Interviewer: The target is a SET domain-containing protein from Polarella glacialis: MDADAVHIVATEFGFGLQCHHHPMNVGDIFCREEPCVSIHEADMMDMAMCDDVLGLPVTSRYGKIGLLLLKQDCLSKVLAFCEGRQELFSPSFLSQVSIAAQEMSEDFVEGADTFSDTQEKYRQALISFQSNAWRGPGDGRFSLYQTICRANHSCSPNALVGNDNGKGMFTALQTIAPGDEIRPSYVSVEVLESSVIERRQVLAQGWGFWCGCHRCMSEASCSRE

The starting design is an 82-residue minibinder: DSSVEAVLKLIEKLRDEVDEDLILALLRIIVALMRNMDEESFEEVIETLAEVLGLSKEEAMDLIEEEEENGVLTKSGFSSSS

Where do they meet?

Designer: The binder's second helix lies across target strands carrying Ile29, Leu160 and Thr171, while its tail runs past target Trp134, Tyr186 and Trp207. All structures and outcomes here are computed, not measured.

Interviewer: Binder Leu73, in the tail, rests against target Trp134, Arg135 and Val161 through Asn163. Will the target be bound less tightly after L73F?

Designer: Yes, less tightly in the prediction, so leucine stays. The ring adds target Gly136, but binder Arg28 and Arg35 lose packing. The extra bulk may shift the binder.

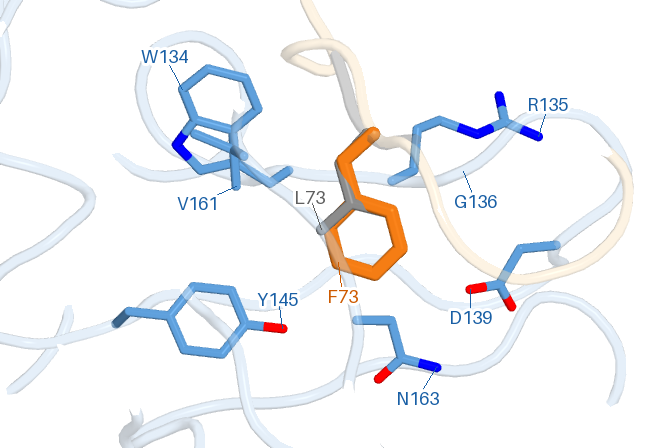
L73F (old side chain gray, new orange) beside target Trp134, Arg135 and Val161 (blue). In every panel, a dashed line is a polar contact in that particular model; the description keeps to bonds found in a majority of the models.

Interviewer: Binder Ile29 touches target Val26 and Thr171. Binder Lys75 lies against target Trp134, Tyr186 and Trp207, hydrogen-bonding to Ser131's backbone. How does I29F/K75I affect the bound state?

Designer: It is predicted to be greatly destabilised. Neither new residue can be placed reliably, so contacts cannot explain the loss.

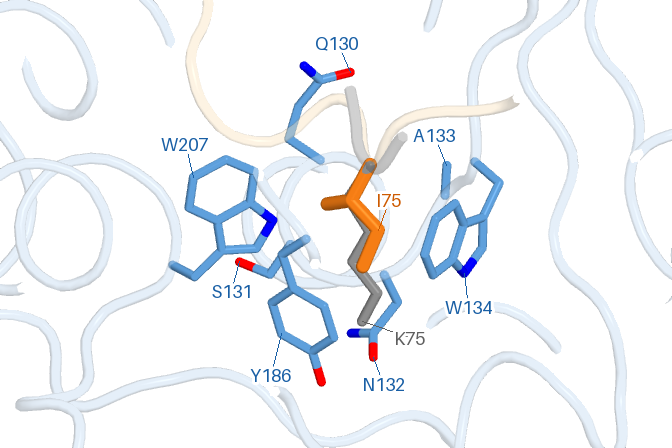
K75I among target Ser131, Trp134, Tyr186 and Trp207.

Interviewer: Binder Arg28, on helix two, contacts target Leu160, Gly162 and Asn163, and binder Gly77 shares a backbone hydrogen bond with target Gln130. Is R28E/G77D a worse binder than the baseline?

Designer: No, it is predicted to bind better and becomes the baseline. Glu28 hydrogen-bonds to target Thr171, while Asp77 only grazes the target. The new bond may help, though neither change is isolated.

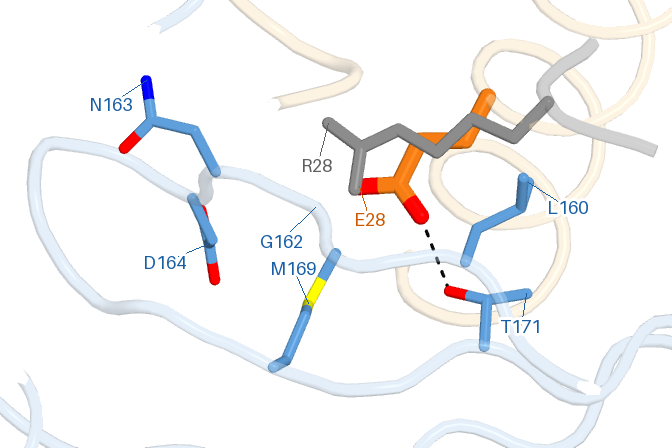
R28E near target Leu160, Asn163 and Thr171.

Interviewer: In the tail, Ser79's backbone hydrogen-bonds to target Tyr62. Should S79V go into affinity maturation?

Designer: Optional; predicted binding seems unaffected, and serine stays. Valine only brushes Tyr62, suggesting that bond is dispensable.

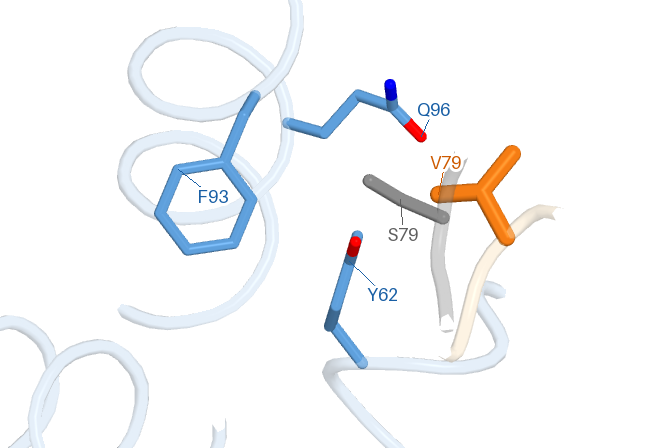
S79V near target Tyr62, Phe93 and Gln96.

Interviewer: Binder Lys75 sits among the target's aromatics, Asp77 makes little contact, and Phe78 meets target Ile65 and Phe142. Gain, loss or no change from K75L/D77F/F78Y?

Designer: A large predicted loss. Leu75 keeps the aromatic contacts but loses the bond to target Ser131. Phe77 meets target Gln130, and Tyr78 shifts to target Arg61 and Tyr62. Either the lost bond or that shift could contribute.

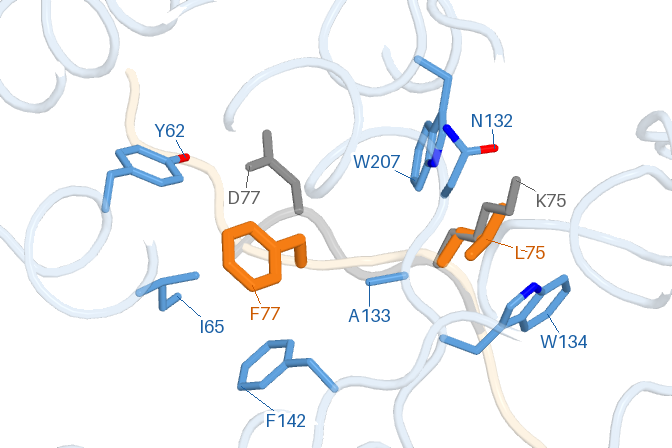
K75L/D77F with target Tyr62, Trp134, Phe142 and Trp207.

Interviewer: Binder Asp21 touches target Ile29 and forms a salt bridge with target Arg32. On the binder's fourth helix, Glu67 has no steady contact, and Glu69 pairs backbones with target Gly138. Will D21E/E67D/E69I loosen binding?

Designer: Yes, binding is predicted to weaken. Glu21 keeps the salt bridge but loses the packing, Ile69 loses the backbone bond, and binder Glu28 loses its bond to target Thr171. Any of these might matter.

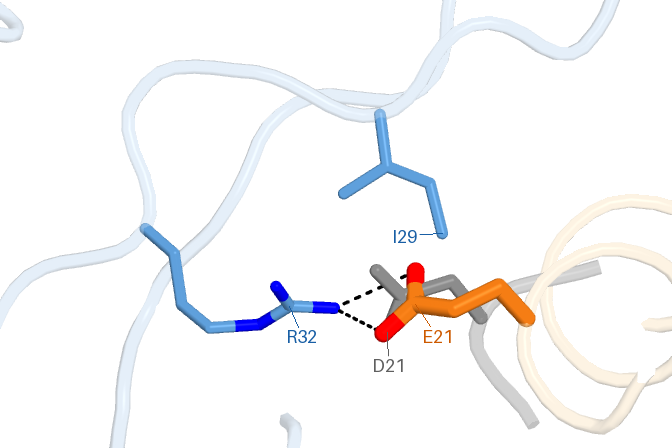
D21E beside target Ile29 and Arg32.

Interviewer: The baseline's Glu28 hydrogen-bonds to target Thr171. How would you characterise the impact of E28Q?

Designer: The modelled bound state is greatly stabilised, making this mutant the baseline. Gln28 keeps that bond, touches target Leu160 and bonds to target Asn163's backbone. A neutral amide can both donate and accept hydrogen bonds, which probably suits this spot better than a carboxylate.

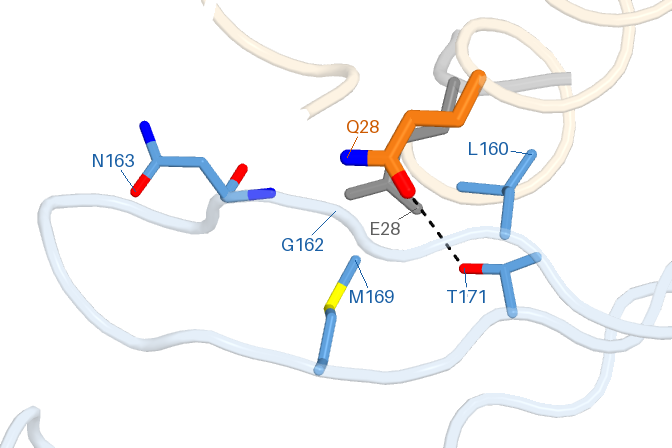
E28Q with target Leu160, Asn163 and Thr171.

Interviewer: Binder Leu10, on helix one, touches target Val26. Binder Ile29 meets target Thr171 and Leu173, and Asp77 skims target Gln130 and Trp207. Does L10V/I29L/D77N make a worse binder?

Designer: Yes, it is expected to bind worse. Val10 keeps its contact, Leu29 adds target Val26, and Asn77 settles against target Trp207. These contacts don't explain the decline.

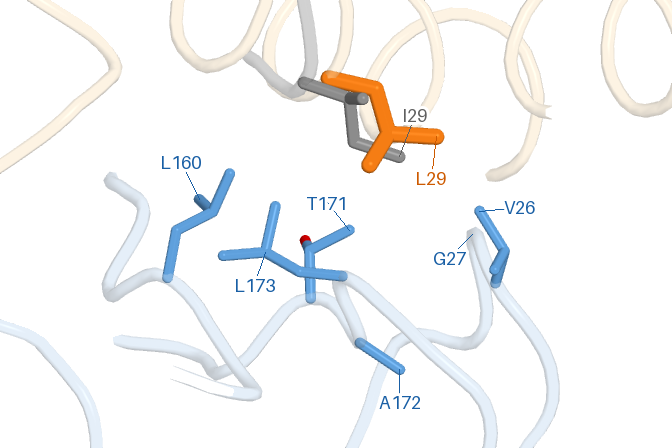
I29L near target Val26, Thr171 and Leu173.

Interviewer: Binder Ala32, on helix two, scarcely reaches target Leu160, Leu173 and Val189. Lys75 bonds to target Ser131, and Phe78 lies against target Tyr62, Ile65, Phe129 and Phe142. Gain, loss or no change from A32W/K75R/F78L?

Designer: A predicted gain, and all three enter the baseline. Trp32 spreads over target Pro157, Leu160, Leu173, Ser185, Val189 and Leu192. Arg75 adds hydrogen bonds to target Tyr186 and the Cys149 backbone, while Leu78 keeps phenylalanine's packing partners. Covering a hydrophobic patch and adding polar bonds may both help, though binder Gln28 loses target Leu160 and Asn163.

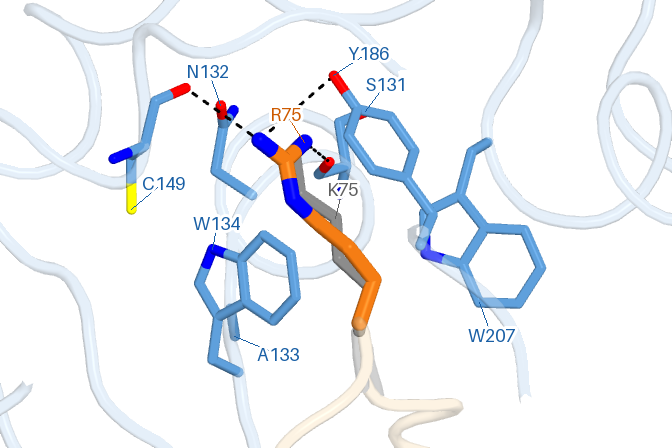
K75R among target Ser131, Trp134, Cys149 and Tyr186.

Interviewer: Binder Glu67 now just grazes target Asn163. Will the target be held less tightly after E67D alone?

Designer: Yes, far less tightly, as modelled. Asp67 has no steady contact, binder Leu10 loses target Val26, and binder Arg35 loses its salt bridge to target Glu193. Aspartate suits helices less well, so it may disturb the binder's shape; the local contacts explain little.

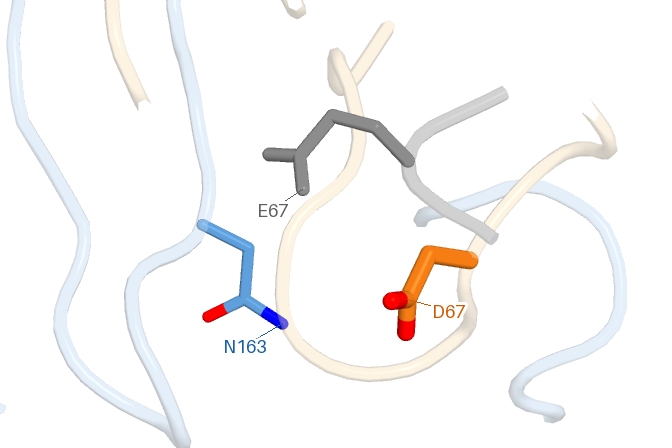
E67D near target Asn163.

Interviewer: Binder Ala25 sits against target Gly27 and Ile29, Trp32 covers the hydrophobic patch, and Thr74 touches target Tyr186 and Val187. What does A25L/W32V/T74S do to the bound state?

Designer: It is strongly destabilised in the prediction, with no trustworthy placement for the new residues. Crowding at 25 or lost coverage at 32 is plausible, but conjectural.

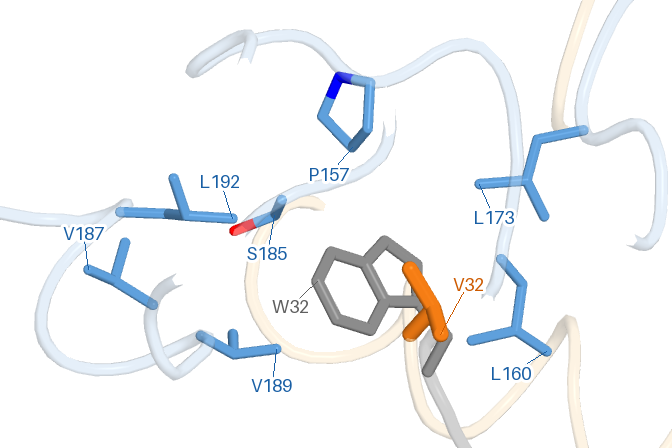
W32V with target Pro157, Leu160, Leu173 and Val189.

Interviewer: Binder Trp32 and Arg75 hold the contacts you described, and Ser82 hydrogen-bonds to target Glu41. Is W32A/R75K/S82N worse than the baseline?

Designer: Yes, its computed binding is worse. Ala32 hardly reaches the patch, Lys75 lacks arginine's extra bonds, and Asn82 leaves target Glu41. This supports the value of the larger side chains without separating them from the change at 82.

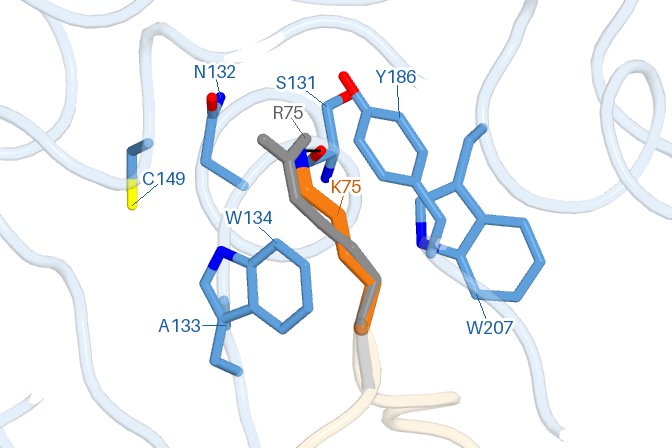
R75K among target Ser131, Cys149, Tyr186 and Trp207.

Interviewer: Binder Leu10 touches target Val26, Leu73 nestles by target Trp134, Tyr145 and Val161, and Ser79 skims target Arg61 and Tyr62. Gain, loss or no change from L10Y/L73F/S79V?

Designer: A large predicted loss. Tyr10 moves to target Gly27, Phe73 adds target Gly136, and Val79 engages target Tyr62, while binder Ser80 loses its backbone bonds to the target. L73F is unfavourable alone, so it probably contributes.

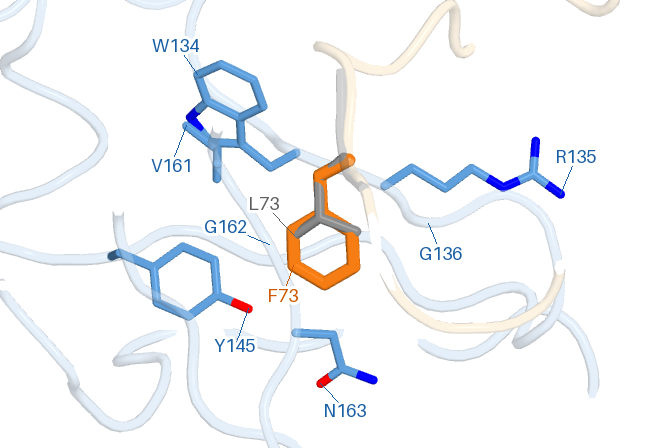
L73F beside target Trp134, Gly136, Tyr145 and Val161.

Interviewer: Binder Thr74 pairs backbones with target Arg135 and touches target Tyr186 and Val187. Does T74L belong in affinity maturation?

Designer: Optional; modelled binding is about the same, so threonine stays. Leucine keeps those contacts and adds target Ser188. The backbone may matter more here than the side chain.

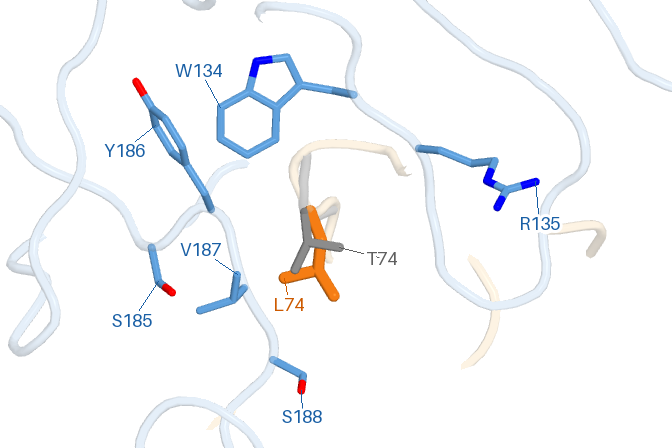
T74L with target Arg135, Tyr186, Val187 and Ser188.

Interviewer: Binder Ser76 hydrogen-bonds to target Ala133 and touches target Arg135 and Phe142. Will the target be bound less tightly after S76R?

Designer: No, about equally tightly by prediction, and serine stays. Arginine loses the Ala133 bonds and lies against target Arg135 and Pro137. Its packing may offset the lost bonds and the nearby like charge.

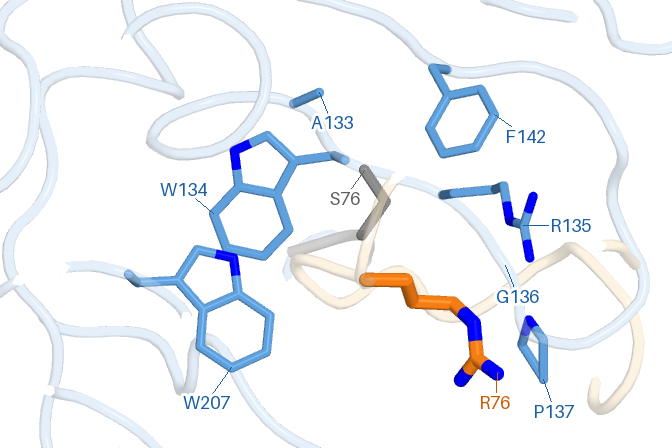
S76R near target Ala133, Arg135 and Pro137.

Interviewer: Which design is best overall?

Designer: The one carrying R28Q/A32W/K75R/G77D/F78L, predicted to bind far better than the start, with a confidently modelled interface: DSSVEAVLKLIEKLRDEVDEDLILALLQIIVWLMRNMDEESFEEVIETLAEVLGLSKEEAMDLIEEEEENGVLTRSDLSSSS

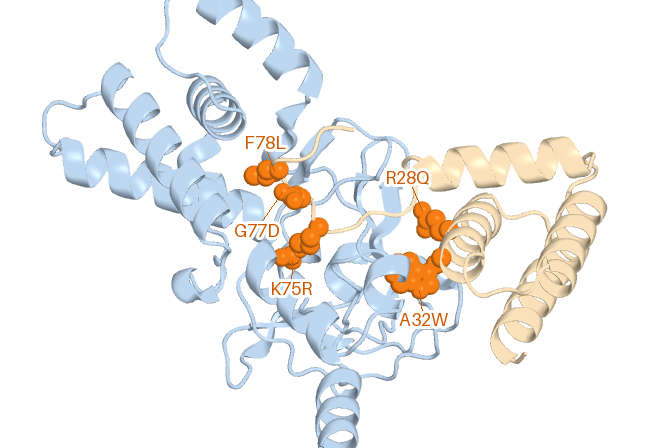
The final complex, with the target pale blue, the binder pale orange and side chains that differ from the start as orange spheres.

Interviewer: What does this target want from a binder?

Designer: On helix two, the predictions favour a neutral amide at 28 facing target Thr171, the clearest single gain. They also favour a large aromatic at 32 over target Leu160, Leu173 and Val189, though that evidence comes from combined changes. The best design keeps a small Ala25, hydrophobic Leu10 and Ile29, and salt bridges from Asp21 and Arg35 to target Arg32 and Glu193.

Along the tail, they favour backbone hydrogen bonding, leucine at 73, a long positive side chain at 75 that reaches past the target's aromatics to its backbone, and a hydrophobic residue at 78. Positions 74, 76 and 79 each tolerate a substitution.

They argue against phenylalanine at 73 and aspartate at 67, each costly alone, and less directly against hydrophobic replacements at 75. Extra contacts do not by themselves mean better predicted binding.